The target is Cmr5, a CRISPR type III-B/RAMP module-associated protein from Treponema.

Target sequence: MNTSINKASRNKMLALIHLQKNKAKITDEQYIGILLDHAGVDSASKIENIKQFKSVIDALNKILIAQGKAPLGSSQNFTPQSQRFLNAVRAKANAVLGNHSKNRLQGYLNKMGKSCLEDCSMRELRRVMGFLSIIEKKY

Starting nanobody, numbered sequentially: EVQLVESGGGLVQPGRSLTLSCAASGFAVSNYLMGWYRQAPGKQRELVAAILSSATLYADSVKGRFTISRDNAKNSIYLQMNSLRPEDTALYYCAAQPYNSYGFYWGQGTQVTVSS

Co-folded model of the target and the binder:
Amino acid sequence: MNTSINKASRNKMLALIHLQKNKAKITDEQYIGILLDHAGVDSASKIENIKQFKSVIDALNKILIAQGKAPLGSSQNFTPQSQRFLNAVRAKANAVLGNHSKNRLQGYLNKMGKSCLEDCSMRELRRVMGFLSIIEKKY
Amino acid sequence: EVQLVESGGGLVQPGRSLTLSCAASGFAVSNYLMGWYRQAPGKQRELVAAILSSATLYADSVKGRFTISRDNAKNSIYLQMNSLRPEDTALYYCAAQPYNSYGFYWGQGTQVTVSS
């Protein structure tokens, strides 16, 4: 069971969710829908474990990214330039991997100790771009 | 192979309606954030509407006029565009954001032209 969180960490994740809601400029009804869909609760105060918190945080970050905004709570602070590079890595991955799939990129990210591109530093993103270039040459 | 194929674009008069369709293959639309983006000449591509699980989002310029929907059985999303205006003229793209957020899948686009 991987669900215990201390009060300080809980408070930080609740604050992050509040910031995400405000930045995404979604209505209370949309927000409650996200909580129900991704954590099974109708209030953030009812989220019980880190798995539920991460699911809600990930959903809200997907919305921010779709709006062209930087995600929040990433281990990286993306400037406009680094956000453009992240988007270039995403576009390259789509072009090169297509149906060879997210599994191969995810395997490479796992070896780097990363769960997603949004957690990568600029150095790590350059390594991903290099990996994709090697794959591109073989196909 | 992941593919997104848009259809339903065309030339319409202002005030009329149009429905865009996006058929997806190679993944289930229910598992992804799906969206409609548009790009007018000389402008950056912008989000028009998105759907994630039960949540929908709209650009301020289209709220009340456009509706995004999803049909999981047909693995498709739609954009109902009502009360079309000349400023809605653009190339409309279907997009999918993968579960792990590593890049977007894009369709080829379908042209919508609103003119007298």

All structures and outcomes here are computed predictions, and none comes from a measurement.

## Trial 1: S54D/N100D

What happens when S54D/N100D puts aspartates into CDR2 and CDR3?

The variant is predicted to bind far worse than the starting design, which remains the incumbent. Binder S54 originally hydrogen-bonds to target D37, and binder N100 to target Q106; the variant cannot be placed reliably. Repulsion from D37 is plausible, but neither substitution is tested alone.

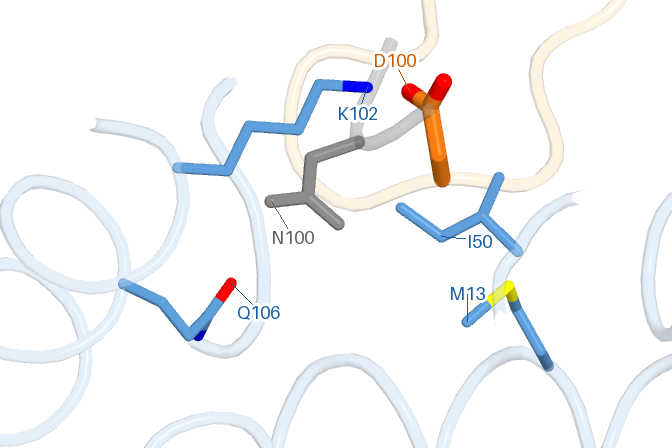
N100D near target K102 and Q106, with the old side chain gray, the new one orange and target residues blue. Dashes in these pictures mark polar contacts in a single prediction; some don't hold up in repeat predictions, and the text doesn't count them.

## Trial 2: Q97W/Y102D

How does CDR3 respond to Q97W/Y102D?

The calculation strongly disfavors the pair and finds no dependable binding mode. In the incumbent, Q97 touches target K62 and hydrogen-bonds to its backbone, while Y102 lies against target K102, L105 and L117. Tryptophan's bulk, the loss of tyrosine's ring, or both could be responsible.

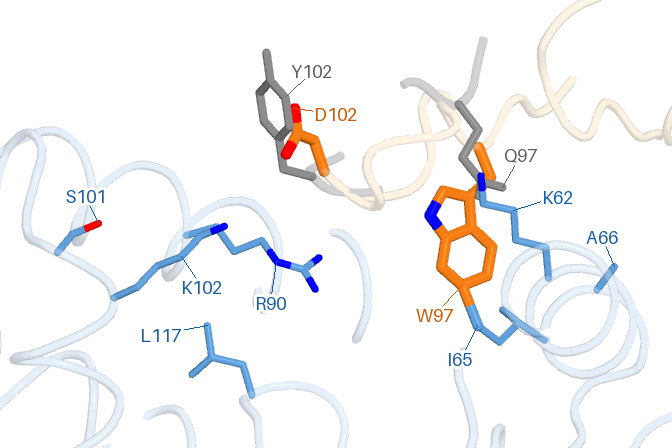
Q97W/Y102D with target K62, K102 and L117.

## Trial 3: F104V

What does F104V, a smaller hydrophobic side chain in CDR3, do?

It is predicted to be highly deleterious, leaving the pose uncertain. Binder F104 rests against target I65 and A66, and its backbone hydrogen-bonds to target N94. Valine probably lacks the reach to cover that nonpolar patch.

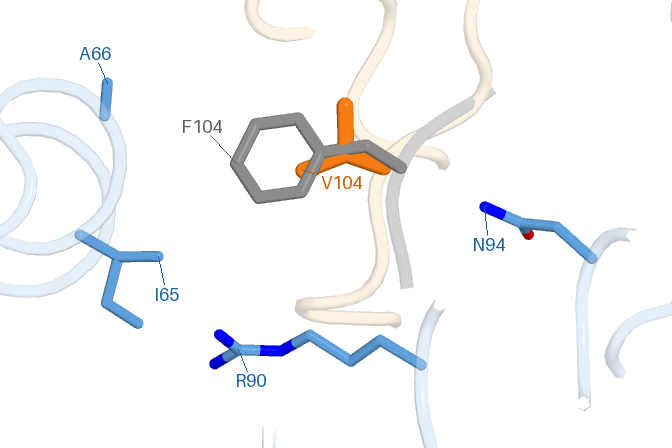
F104V laid onto the earlier pose, beside target I65, A66 and N94.

## Trial 4: Q97I/P98G

What comes of changing two CDR3 neighbors with Q97I/P98G?

This design is predicted to bind better and becomes the incumbent. Binder position 97 trades its contacts with target K62 for nonpolar contact with A66, while position 98 stays at the interface's edge. The pose shifts, and binder N100 loses its hydrogen bond to target Q106. Isoleucine may suit the hydrophobic helix face and glycine may loosen the loop, but their contributions cannot be separated.

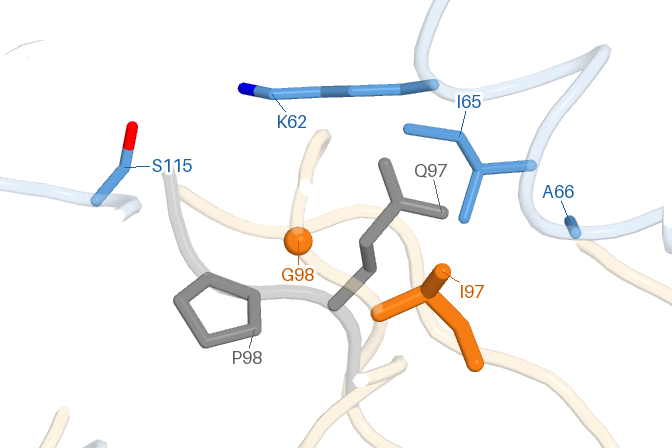
Q97I/P98G near target K62, I65 and A66, with the old binder laid onto the new pose.

## Trial 5: Y32D/G98P

How does Y32D/G98P, adding a CDR1 charge and restoring the proline, fare?

The pair is predicted to be roughly neutral and is not kept. Binder Y32 has no persistent partner in the incumbent, whereas D32 forms a salt bridge with target K62; position 98 loses its faint contacts. In the shifted pose, binder I97 exchanges target A66 for K62 and I65, and binder Y99 gains a backbone hydrogen bond to K62. Gains and losses may cancel.

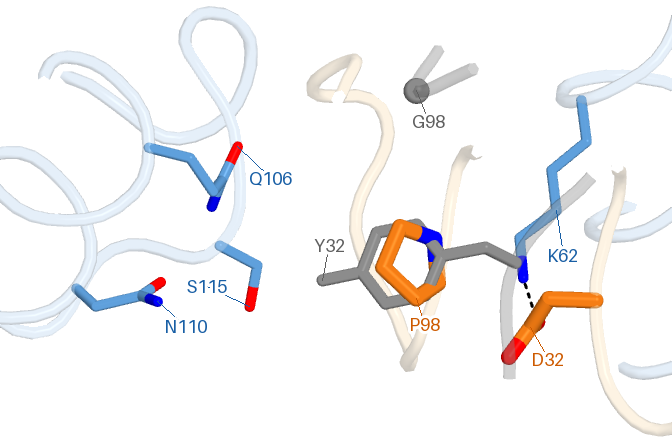
Y32D/G98P with target K62, Q106 and N110.

## Trial 6: S101D

What is the effect of S101D in CDR3?

Predicted binding is about the same, so the incumbent stays. The serine only grazes target R90, while aspartate forms a salt bridge with it, and binder I97 gains contact with target I65. The ion pair may only repay the cost of stripping water from its charges.

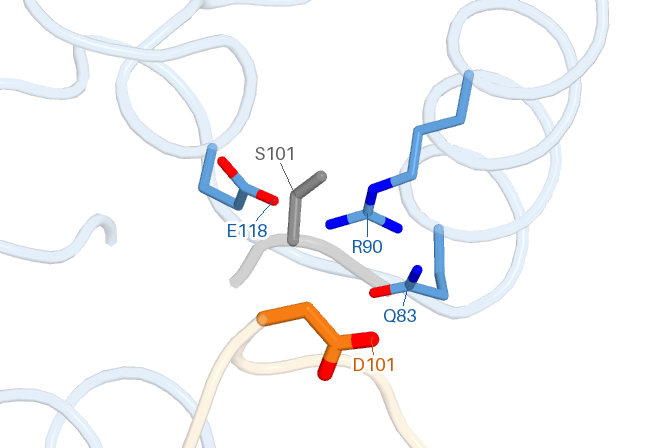
S101D near target R90 and E118, with the old binder laid onto the new pose.

## Trial 7: I97W/N100V

Where does I97W/N100V in CDR3 lead?

Predicted binding is far worse, with no trustworthy pose. Binder I97 had contacted target A66, while N100 only brushed target I65, S115 and E118. Both trials with W97 fare badly, suggesting limited room there, although each includes another substitution.

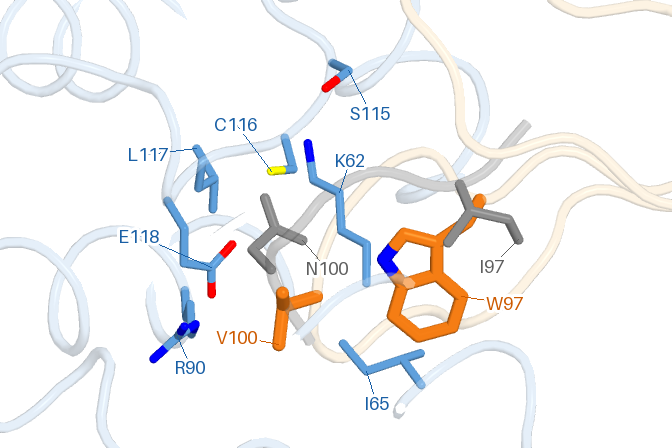
I97W/N100V with target I65, S115 and E118.

## Trial 8: Y99K

What if Y99K replaces a CDR3 ring with a flexible, charged chain?

The calculation favors it, making this the new incumbent. Tyrosine's contacts with target N61, I65 and C116 give way to a backbone hydrogen bond to K62. As the pose shifts, binder Y37 settles against target A66, and binder I97 adds target K62 and I65. Lysine forms no salt bridge, so the benefit may come from this reseating.

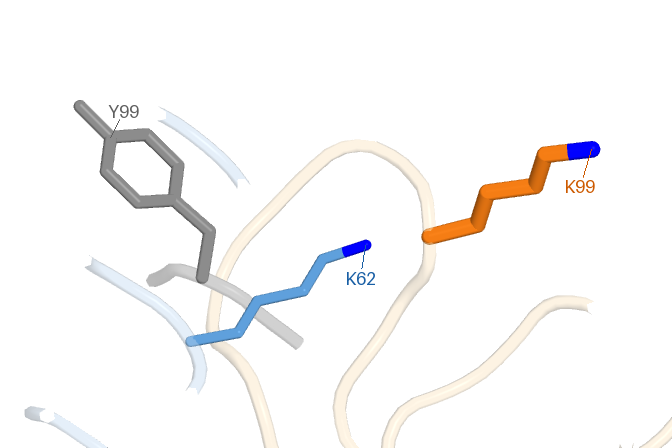
Y99K beside target K62, with the old binder laid onto the new pose.

## Trial 9: L33D

How does L33D in CDR1 affect the design?

It is strongly disfavored by the calculation, and no convincing complex emerges. Binder L33 nestles against target K62, I63 and A66. Despite the nearby lysine, this spot appears to need nonpolar contact, and burying a carboxylate would be costly.

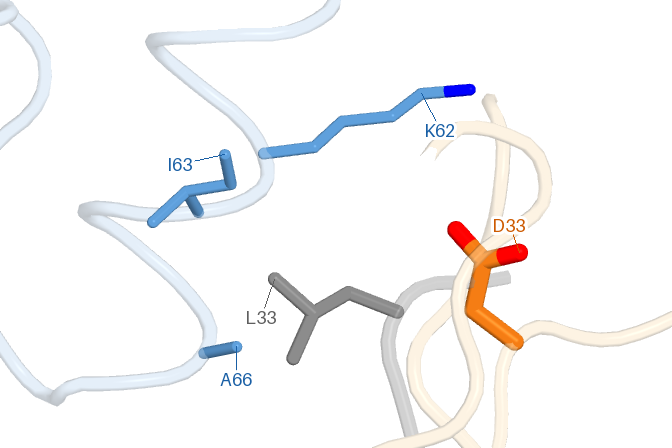
L33D with target K62, I63 and A66.

## Trial 10: L52T/S101G

What follows from shortening side chains in CDR2 and CDR3 with L52T/S101G?

The variant is predicted to bind far worse, and its placement is uncertain. Binder L52 had covered target A59 and I63. Binder S101, in the incumbent's shifted pose, hydrogen-bonds to target N110 and the K114 backbone. Either loss could matter.

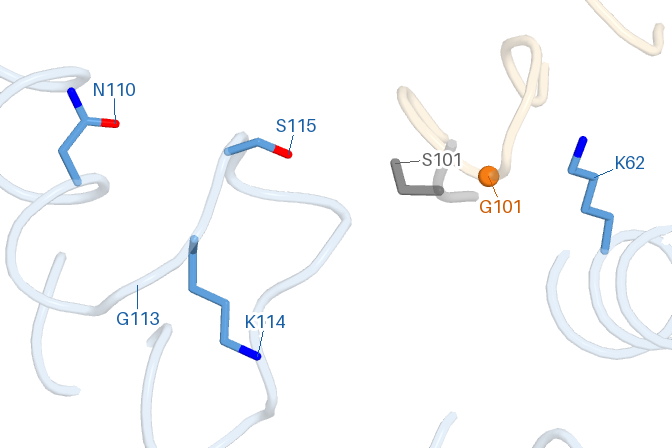
S101G with target N110, G113 and K114.

## Trial 11: Y102D

What does Y102D in CDR3 do by itself?

It is predicted to be deleterious. Binder Y102 now hydrogen-bonds to target D58 and N61 and also touches K62, I65, P71 and S115; aspartate merely skims S115. The pose moves, and binder S101 loses its hydrogen bonds. A short acid probably cannot fill the ring's place.

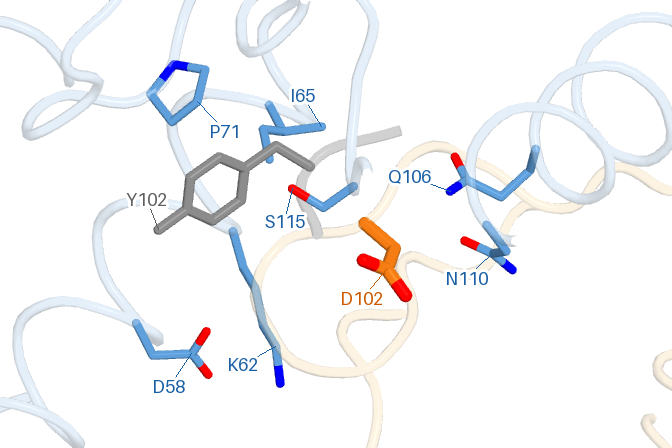
Y102D with target D58, I65, P71 and S115.

## Trial 12: L52N/Y102D

And when a CDR2 substitution joins it, as L52N/Y102D?

This pair is predicted to bind far worse than the incumbent, with no reliable pose. Because Y102D alone costs less, the extra damage points to L52N. Polar asparagine is presumably a poor partner for target A59 and I63.

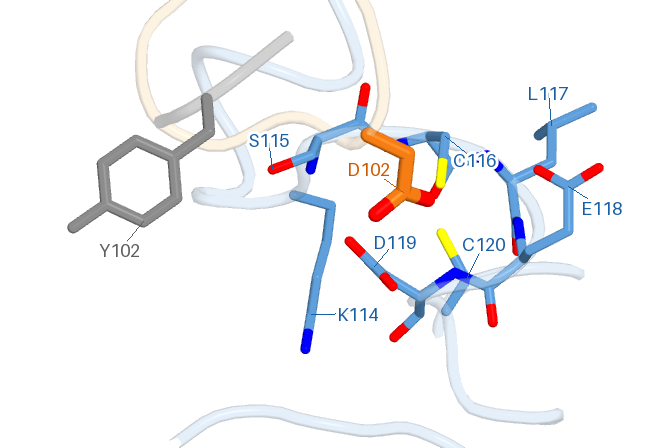
Y102D laid onto the earlier pose, near target K114, S115 and C116.

## Trial 13: L52N/Y102S

How does L52N/Y102S, with serine in place of that aspartate, compare?

The calculation again strongly disfavors the variant and cannot settle on a pose. Avoiding a negative charge is not enough, perhaps because both the leucine's nonpolar contacts and the tyrosine's broad footprint are still missing.

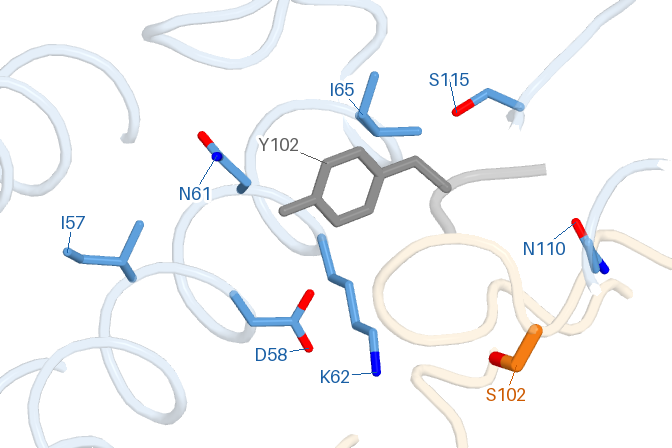
Y102S laid onto the earlier pose, near target D58, N61 and I65.

## Trial 14: I97Q/F104L

What results from I97Q/F104L, which restores the CDR3 glutamine and swaps a ring for leucine?

Together they are predicted to be highly deleterious. Binder position 97 keeps target K62 but loses I65 and A66, and position 104 also lets go of I65. Binder S101 loses its hydrogen bonds too. Uncovering the nonpolar patch is a likely cause, though neither substitution is isolated.

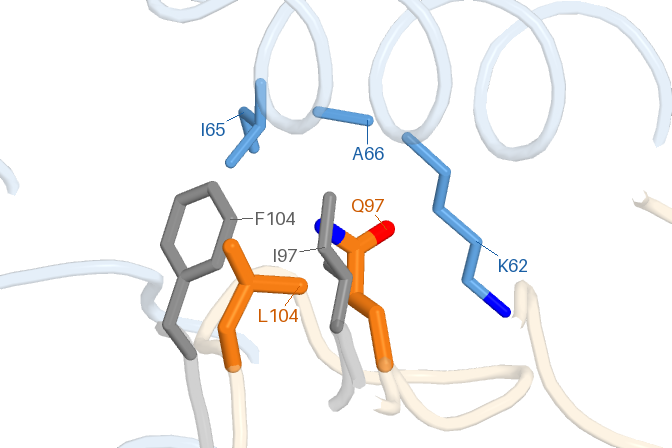
I97Q/F104L with target K62, I65 and A66.

## Trial 15: S54Y/Y102Q

What if S54Y/Y102Q adds a tyrosine to CDR2 and removes one from CDR3?

Far worse binding is predicted. Binder Y54 touches target D37 without serine's hydrogen bonds, although binder S53 gains one to it. Binder Q102 replaces the tyrosine's contacts with a backbone hydrogen bond to target Q106. The pose shifts and binder K99 and S101 lose hydrogen bonds, so the damage could originate in either loop.

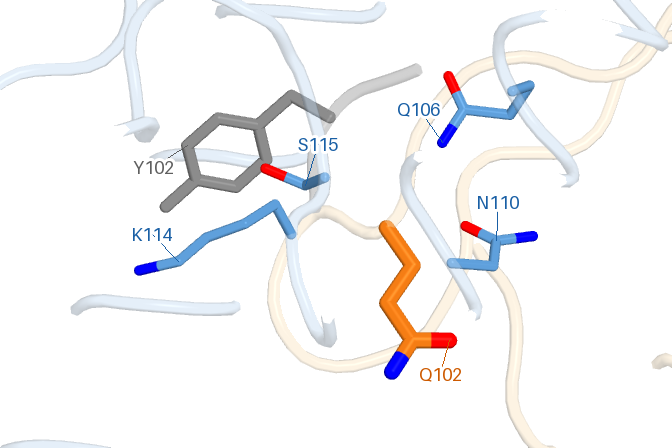
Y102Q near target Q106 and N110, with the old binder laid onto the new pose.

## Trial 16: A55V

How does A55V, a modest enlargement in CDR2, turn out?

It is predicted to be beneficial and is carried forward. Alanine scarcely reaches target I34 and D37, whereas valine fits against Q30, G33 and I34. Filling the space over a helical glycine seems to outweigh the contacts binder S101 loses with target N110 and K114.

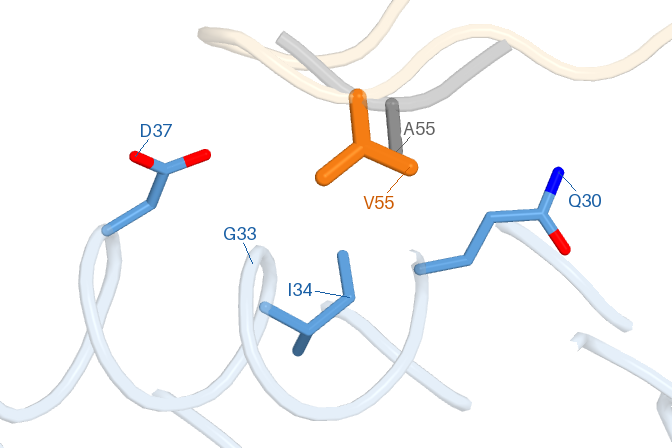
A55V with target Q30, G33, I34 and D37.

## Trial 17: G103S

What changes when G103S adds a small polar side chain to CDR3?

The substitution is predicted to be about neutral, and the incumbent stands. Glycine lightly touches target Q106, while serine has no lasting partner. The pose shifts, and binder Y102, Y105 and W106 lose contacts with target P71, Q106 and N103, respectively. These losses do not explain the unchanged outcome.

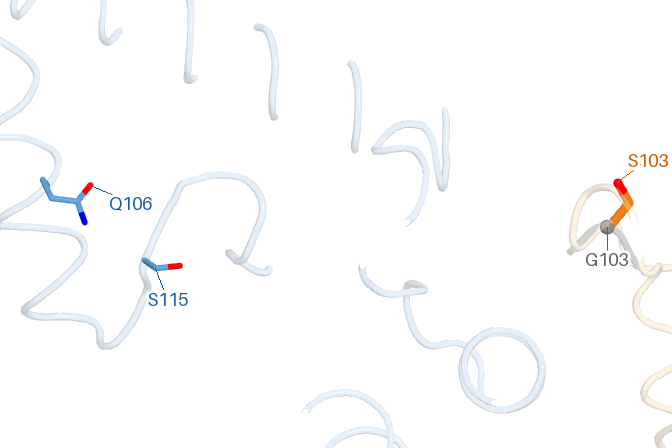
G103S with target Q106 and S115.

## The resulting design

Which design comes out best?

It carries A55V/Q97I/P98G/Y99K and is predicted to bind far better than the start, with a confidently modelled interface.

Final sequence: EVQLVESGGGLVQPGRSLTLSCAASGFAVSNYLMGWYRQAPGKQRELVAAILSSVTLYADSVKGRFTISRDNAKNSIYLQMNSLRPEDTALYYCAAIGKNSYGFYWGQGTQVTVSS

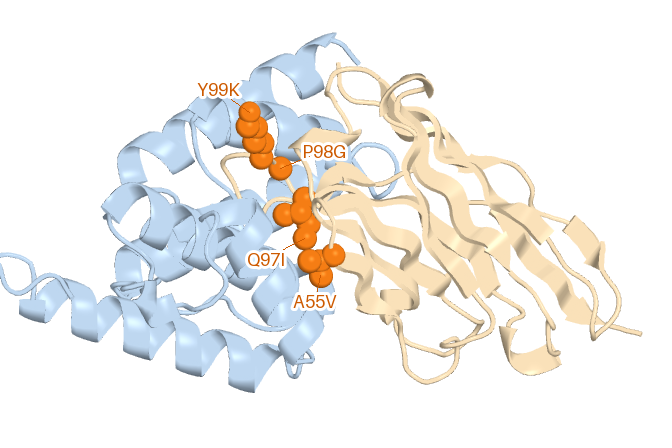
The final complex, with the target pale blue, the binder pale orange and side chains that differ from the start as orange spheres.

What does this target want from a binder?

The predictions favor nonpolar coverage of the target helix bearing A59, K62, I63, I65 and A66. Binder L33, L52, I97 and F104 supply it, alongside Y37, L47 and L57, which no trial varies. Tyrosine is preferred over aspartate at binder position 102, reaching target I65 and P71.

On the target helix bearing Q30 to D37, the predictions favor valine at binder position 55 and, less certainly, a small hydrogen-bond donor at 54 facing D37. Binder K99, and possibly G98, may help by changing how CDR3 sits, since neither holds a steady contact in the final model.

The calculations disfavor an acid at binder position 33, a polar residue at 52 and a smaller side chain at 104. Tryptophan at 97 and aspartate or tyrosine at 54 also look unfavorable, though they appear only in paired substitutions. Designs with new salt bridges from binder position 32 or 101 show no predicted gain.